A nanobody against a DUF190 domain-containing protein from Porphyromonas

The starting design was a 116-residue nanobody that sat against the strands of a Porphyromonas DUF190 domain-containing protein, reaching onto a neighbouring helix and loops. All structures and binding effects described here came from computation, not measurement.

Target sequence: MYRVNVSLFIKAQEYQLLDKFLRTTLVPQLRGDEGVAQVDLLEVMAQAPVVEMAQPMDDMVLALLISLEQEQDVEHYLSEVLGERLELLGKTFGERVLYHVTPMRQIAL

Starting nanobody: EVQLVESGGGLVQAGGSLRLSCAASGSLFKFNPVGWYRQAPGKQRVVVASISPNGRTKYSNSVKGRFTISRDNAKNTVYLQMNSLKPEDTAVYYCWLEYFLGSAYWGQGTQVTVSS

Structure prediction before any mutation:
Amino acid sequence: MYRVNVSLFIKAQEYQLLDKFLRTTLVPQLRGDEGVAQVDLLEVMAQAPVVEMAQPMDDMVLALLISLEQEQDVEHYLSEVLGERLELLGKTFGERVLYHVTPMRQIAL
Amino acid sequence: EVQLVESGGGLVQAGGSLRLSCAASGSLFKFNPVGWYRQAPGKQRVVVASISPNGRTKYSNSVKGRFTISRDNAKNTVYLQMNSLKPEDTAVYYCWLEYFLGSAYWGQGTQVTVSS
């Protein structure tokens, strides 16, 4: 199992609009993407540290976890699919949302 | 792995301008914040400017109004337009691509020297 984490940074006053957009538009599209096994939305319970770069700190941090079955699905998803999904997010919220994308391999326990 | 290659540094007179470029390899550039740090001789590396995937910018107070960061996601390239340069801007400028909290890829750096 491989996970593509989309970290979303947003002010708390914008959360309700983001939540609606995720539920009605983005998450359904992600769940329909080929090779996607699961999509989870998590809220970080404490404000996560952000790198020392001069990036804005927002009030809320969400993790949108996109689970992919195969390693080759990760490369394809990043290069061919995810960009269009996040372009819509970026057009909808502009500078009100910041995101980071981190591909990860699940380590079996 | 991401490789970052800076270019456009050089020697310039005070009050002059330079434009730095940083080209990144791989698929992660368009999804992650990028920016510039600088390090003057004998000093710590400090942030100059950063830009999010969708265009949110941040500047250190010492460069606000003089420097402009921009990105071209189709070319995997970030730019730093440096105007009204001062001798205090003399440093090695490093490109930085953040891909996870507290983690980033770094370029090799490009020298900028501003003579009085």

Residues are numbered sequentially along each chain, without an antibody numbering scheme. In the binder's CDR1, Phe31 lay against target Leu78, Leu82, Gly83, Leu86 and Val101, while Leu28 rested on target Pro103. In CDR2, Asn54 hydrogen-bonded to the backbone of target Gly94 and Val97. CDR3 ran beside the target strand carrying His100 and Thr102, and framework residues Tyr37 and Val47 met target Met53. Each candidate carried mutations in the binder and was compared with the current lead, initially this design.

1. The first candidate carried Phe100Trp in CDR3, and its predicted affinity increased. Phenylalanine had packed against target Thr102; tryptophan kept that contact and also reached target Met104. The larger ring probably covered more of this strand, although contacts around target Met53 and Gln55 shifted too. This candidate became the current lead.

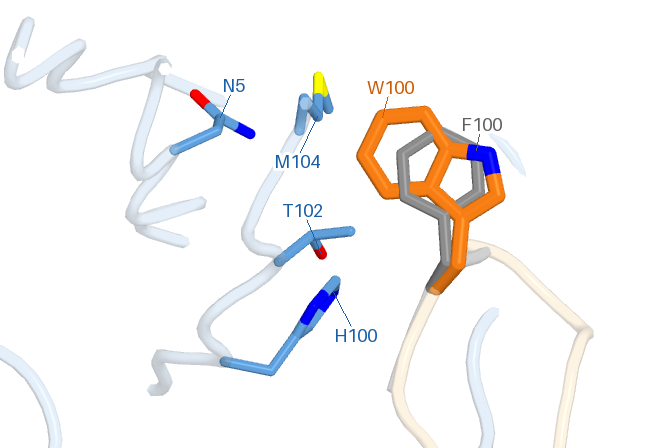
Phe100Trp near target Asn5, His100, Thr102 and Met104, with the old side chain gray, the new one orange and target residues blue. Throughout, dashed lines are the polar contacts of just the one model drawn; only those that persist from model to model count as bonds in the text.

2. The Leu101His candidate, also changed in CDR3, was predicted to perform better than the current lead. Leucine had touched target Phe9, Pro49 and Val51. Histidine kept Phe9 and exchanged the other two for target His100, suggesting that a flat, polar ring suited a site bordered by two other rings. The current lead now carried Trp100 and His101.

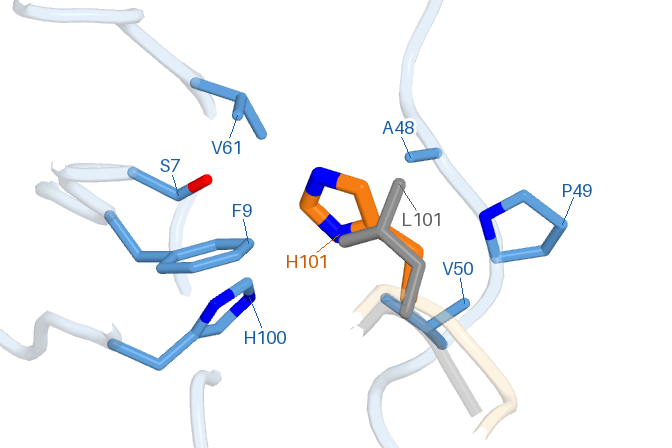
Leu101His near target Ser7, Phe9, Pro49 and His100.

3. Lys58Gln in CDR2 made the binder stick less tightly in the model. Lysine had only grazed target Gln55, and glutamine similarly brushed target Ala54, while binder Asn32 gained packing on target Val101. The mutation removed a positive charge, but these contacts did not explain the decline. It was not kept.

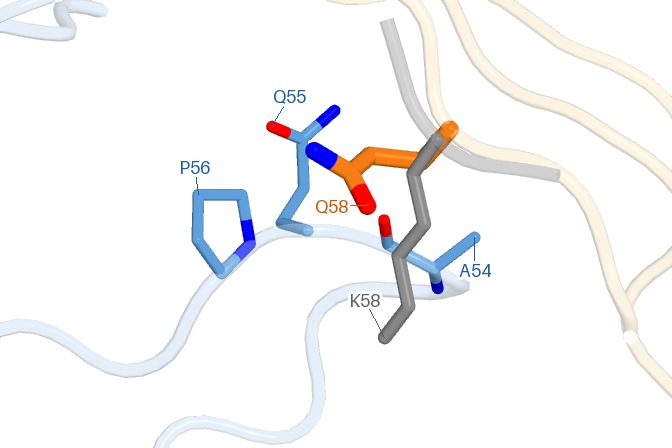
Lys58Gln near target Ala54, Gln55 and Pro56.

4. As far as predicted binding went, Glu98Gln with Trp100Phe in CDR3 was strongly detrimental. Glutamate had lightly touched target His100, and glutamine made only glancing contacts with target Val51, Ala54, Gln55 and His100. Phenylalanine retained target Thr102 but gave up Met104. Undoing the earlier gain probably contributed, though the cost of neutralizing Glu98 could not be separated out. Both mutations were dropped.

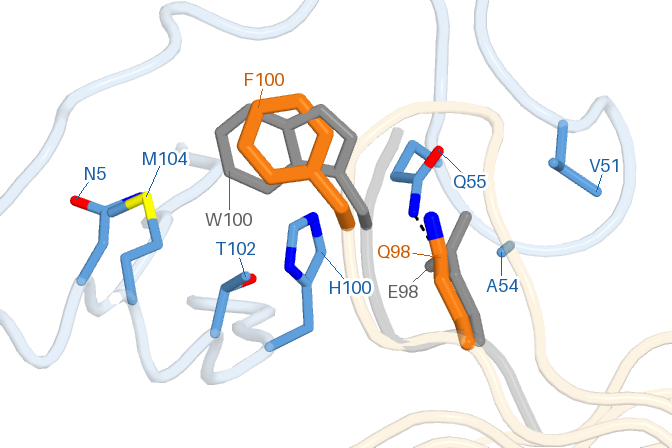
Trp100Phe and Glu98Gln near target Val51, Ala54, Gln55, His100, Thr102 and Met104.

5. Pro33Gln in CDR1 with Arg56Lys in CDR2 was predicted to leave a much poorer binder. Proline had packed on target His100, whereas glutamine found no stable partner. Arginine had formed a salt bridge with target Asp58, hydrogen-bonded to the backbone of target Glu95, and packed on that residue and Gln55. Lysine kept only the Glu95 packing, perhaps because one amino group cannot bridge partners as arginine's broad guanidinium can. Either mutation could have been responsible, and neither was retained.

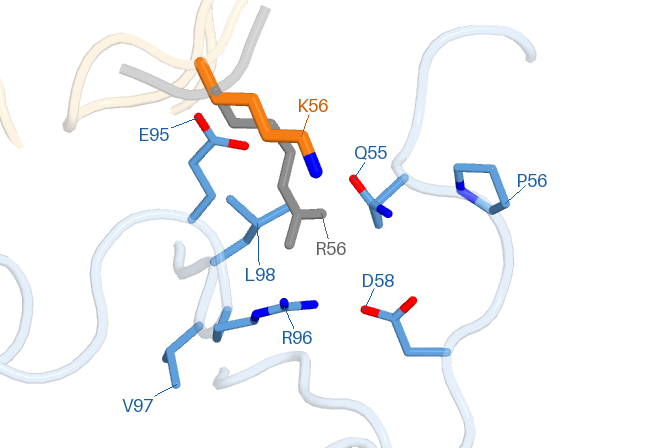
Arg56Lys near target Gln55, Pro56, Asp58 and Glu95.

6. With Leu28Arg in CDR1, computed affinity fell sharply. Leucine had rested against target Leu78 and Pro103. The candidate could not be placed reliably on the target, so arginine's contacts were unknown, but a charged group would plausibly be unwelcome on this nonpolar patch. Leu28 stayed.

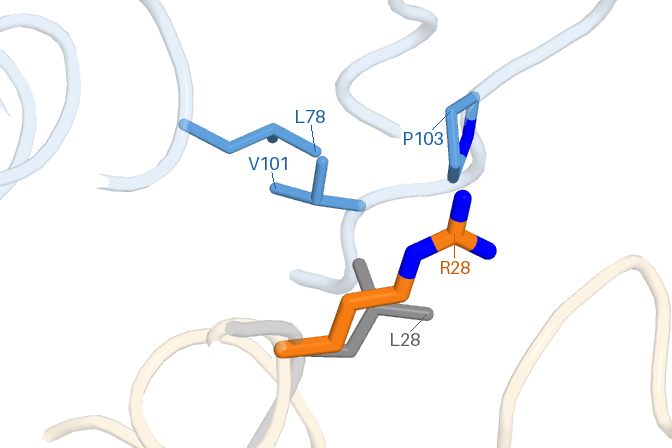
Leu28Arg, laid onto the earlier design's pose, near target Leu78, Val101 and Pro103.

7. The Lys30Trp candidate, changed in CDR1, performed far worse than the current lead in the prediction. Lysine had skimmed Leu78 and Ser79 on the target helix, and tryptophan packed on Ser79. That contact did not account for so large a loss, though a flexible, charged side chain may have suited this margin better than a ring. Lys30 was retained.

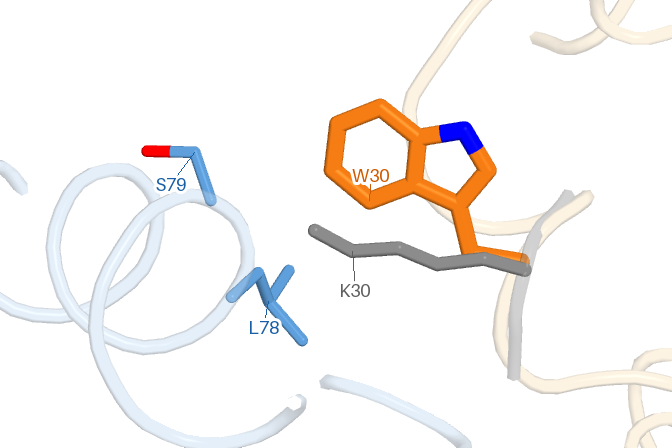
Lys30Trp near target Leu78 and Ser79.

8. Lys30His in CDR1 with Trp100Leu in CDR3 was expected to make the binder stick far less tightly. The pair replaced both the light touch on target Leu78 and Ser79 and the ring covering target Thr102 and Met104. No dependable binding arrangement emerged. Leucine's shorter reach was a plausible cause, but position 30 had also proved sensitive on its own. The current lead stood.

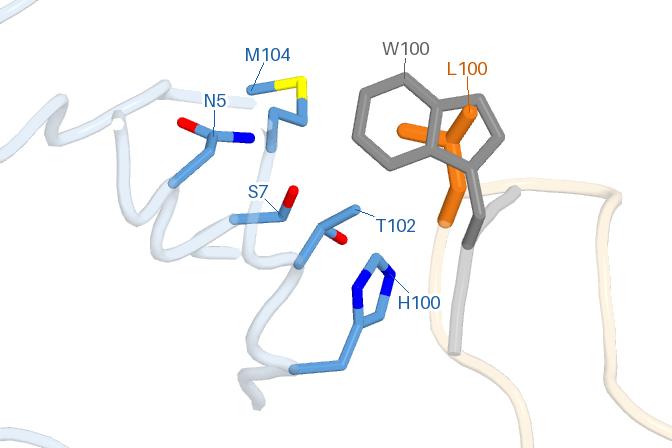
Trp100Leu near target His100, Thr102 and Met104.

9. For predicted binding, Ser27Arg in CDR1 with Asn54Ile in CDR2 was highly detrimental. Serine had hydrogen-bonded to target Glu75, and asparagine to the backbone of target Gly94 and Val97. The candidate's position on the target was too uncertain to assign new contacts. Isoleucine's side chain cannot form hydrogen bonds, and arginine is much longer than serine, so either could have disturbed the fit. Both were discarded.

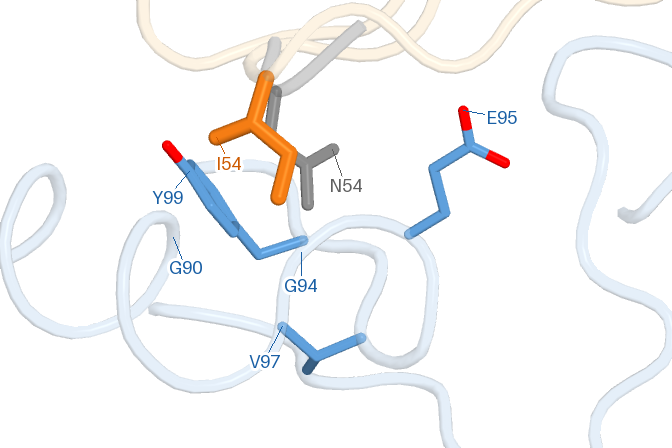
Asn54Ile, laid onto the earlier design's pose, near target Gly94, Glu95, Val97 and Tyr99.

10. His101Pro in CDR3 was predicted to give a poorer binder. Histidine's packing on target Phe9 and His100 gave way to a contact with target Val51. Binder Glu98 gained a hydrogen bond to target His100, but binder Leu28, Asn32 and Trp100 lost contacts with target Leu78, His100 and Met104, respectively. Proline lacks an aromatic ring and constrains the backbone, which may have shifted the wider interface. His101 stayed.

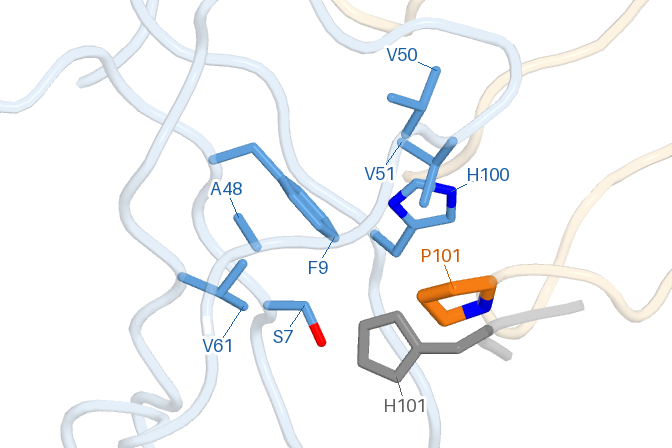
His101Pro near target Phe9, Val51 and His100.

11. Ser27Tyr in CDR1 lowered the modelled affinity. Serine's hydrogen bond to target Glu75 became a packing contact, and neighbouring binder Leu28 lost its hold on target Leu78. Tyrosine also has a hydroxyl, but probably held it too far from the backbone to reproduce the bond. The mutation was not carried forward.

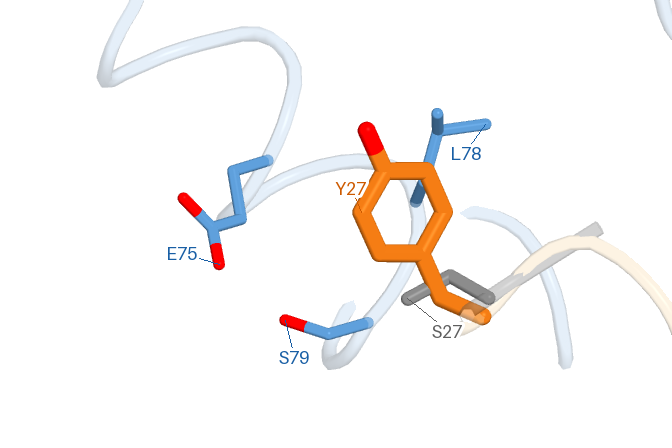
Ser27Tyr near target Glu75, Leu78 and Ser79.

12. The candidate with Glu98Gly in CDR3 was computed to perform far worse than the current lead. Glutamate had made only marginal contact with target His100, and glycine made none that persisted. Binder Asn32 also lost target His100, and binder Trp100 lost target Met104. Together with the earlier Glu98Gln pairing, this suggested that glutamate might help organize its neighbours despite touching little itself. Glu98 remained.

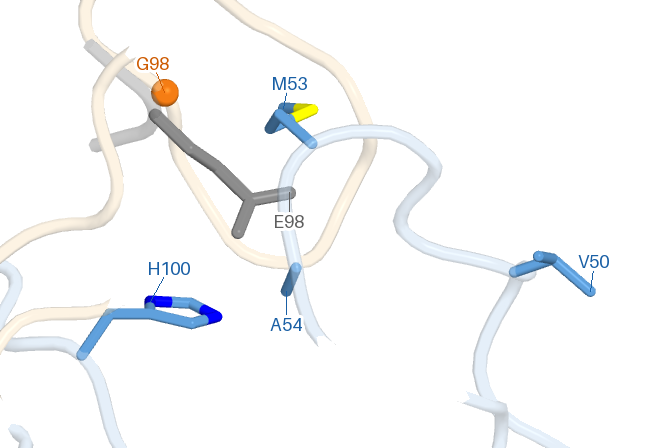
Glu98Gly near target Val50, Met53, Ala54 and His100.

13. Ser27Asp in CDR1 with Ser52Asn in CDR2 loosened the binder's predicted grip. Aspartate packed on target Ser79 and lost the hydrogen bond to target Glu75, whose like charge may have repelled it. At position 52, serine had hardly reached target Leu98, while asparagine packed on it and hydrogen-bonded to target Gln55. The loss at position 27 may have outweighed those additions, but the pairing left this unresolved. Neither was kept.

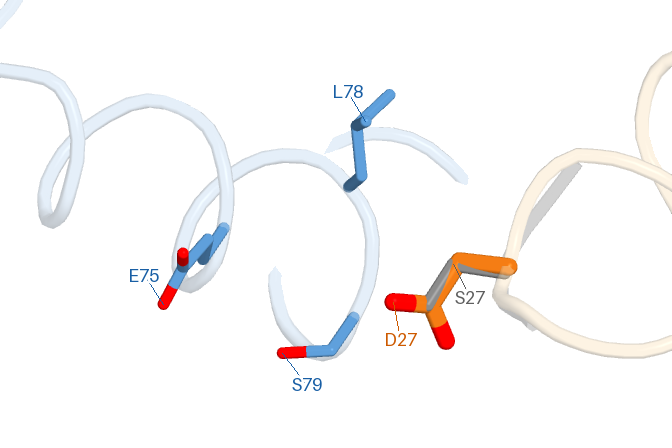
Ser27Asp near target Glu75, Leu78 and Ser79.

14. His101Ile in CDR3 was detrimental to modelled binding. Isoleucine kept target Phe9 but traded target His100 for Pro49 and Val51, just the contacts leucine had once made. Binder Val47 also picked up target Glu52. Leucine, proline and isoleucine had all missed target His100 and fared worse than histidine, suggesting that this contact mattered more than nonpolar packing on the loop. The current lead was unchanged.

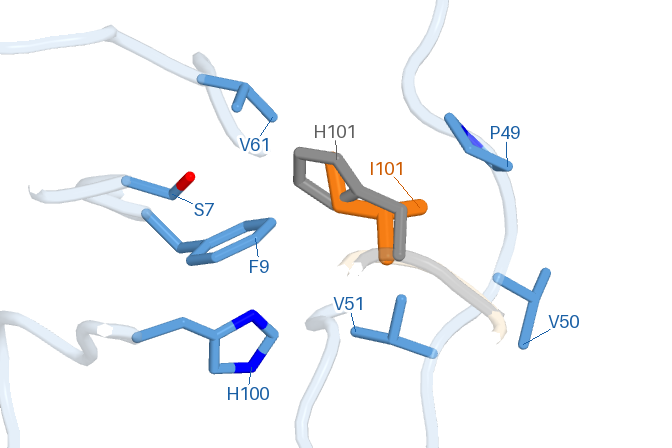
His101Ile near target Phe9, Pro49, Val51 and His100.

15. Leu28Met in CDR1 with Asn54Leu in CDR2 was predicted to leave the binder weaker. Methionine held target Pro103 but lost Leu78. Leucine replaced the hydrogen bonds to the target's Gly94 and Val97 backbone with packing on Gly90 and Tyr99, and binder Trp96 gained target Ala54. The new packing apparently did not repay the losses, though the blame could not be divided. Both mutations were set aside.

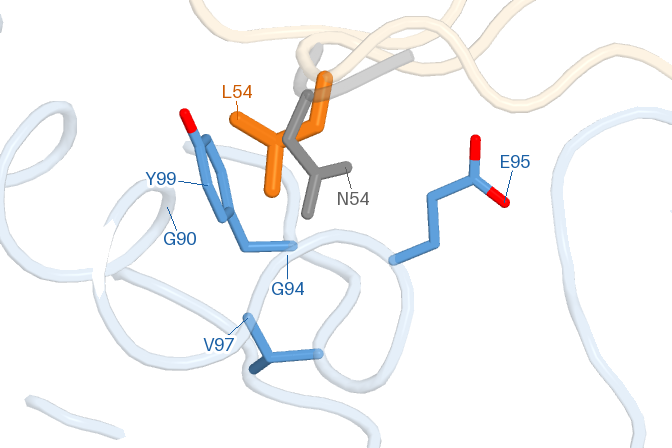
Asn54Leu near target Gly90, Gly94, Val97 and Tyr99.

16. With Asn32Gln in CDR1, predicted affinity decreased. Both amides hydrogen-bonded to the backbone of target Val101, but glutamine packed on Val101 where asparagine had packed on target His100. Binder His101 gained a hydrogen bond to target Ser7. The extra methylene probably made for a less snug fit against the strand, and Asn32 stayed.

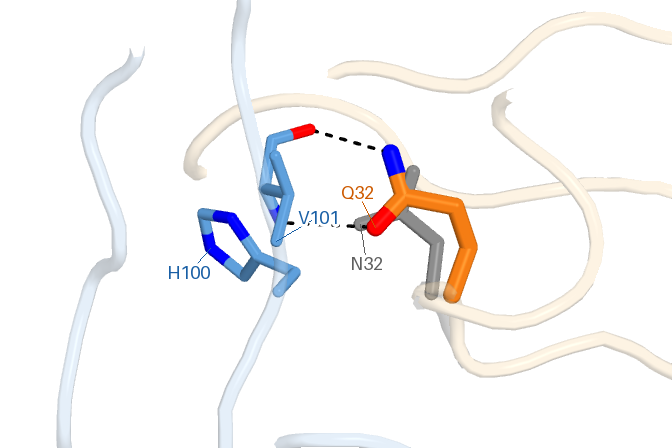
Asn32Gln near target His100 and Val101.

17. The candidate with Ser52Trp and Lys58Asp, both in CDR2, was predicted to perform far better than the current lead. Where serine had just brushed target Leu98, tryptophan packed against target Phe9, Ala54, Pro56, Leu98 and Tyr99. Aspartate, like lysine, only grazed target Gln55. Binder Ser50 and Trp96 gained packing on target Ala54, and binder Asn54 on target Glu95. Filling the space between the target's strands and loop seemed the likeliest explanation, but neither mutation was tested alone, and the charge reversal may have contributed. Both were kept.

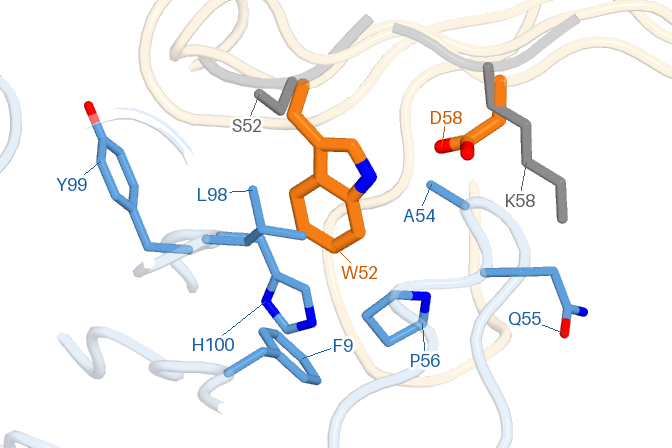
Ser52Trp and Lys58Asp near target Phe9, Ala54, Gln55, Pro56, Leu98 and Tyr99.

That candidate was the best design overall. It carried Ser52Trp, Lys58Asp, Phe100Trp and Leu101His, had a confidently modelled interface, and was predicted to bind far better than the starting nanobody.

Final nanobody: EVQLVESGGGLVQAGGSLRLSCAASGSLFKFNPVGWYRQAPGKQRVVVASIWPNGRTDYSNSVKGRFTISRDNAKNTVYLQMNSLKPEDTAVYYCWLEYWHGSAYWGQGTQVTVSS

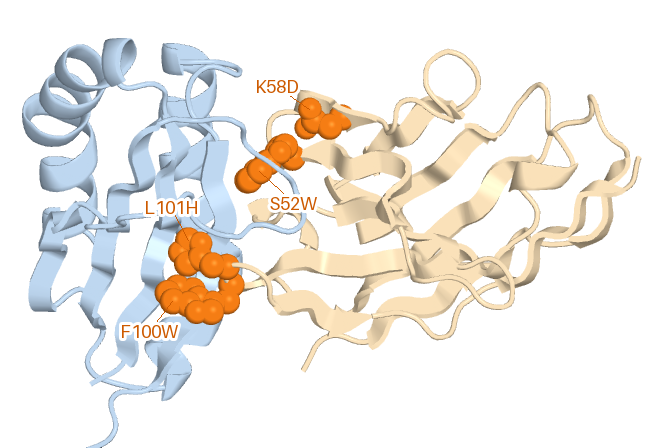
The final complex, with the target pale blue, the binder pale orange and side chains that differ from the start shown as orange spheres.

Against this target, the predictions favored aromatic rings on the strands: binder Trp100 across target Thr102 and Met104, His101 against target Phe9 and His100, and, in combination with binder Asp58, Trp52 between target Leu98 and the Ala54 to Pro56 loop. They also favored keeping binder Leu28 on the nonpolar patch at target Leu78 and Pro103. Binder Phe31 on the helix, Tyr99 with its backbone bond to target Thr102, and Tyr37 and Trp96 around target Met53 featured in both the starting and final interfaces, but were never varied.

At the polar sites, the predictions favored short hydrogen-bonding side chains, serine at binder position 27 and asparagine at 32, along with glutamate at 98. In the final model, that glutamate bonded to the backbone of target Met53 and Ala54, despite lying near the like charge of target Glu52. Keeping binder Pro33, Asn54 and Arg56 also looked preferable, although these were changed only in pairs. The changes the predictions argued against were a positive charge at binder position 28, a bulky ring at 27 or 30, a smaller side chain at 100, an aliphatic one at 101, and removal of the side chain at 98.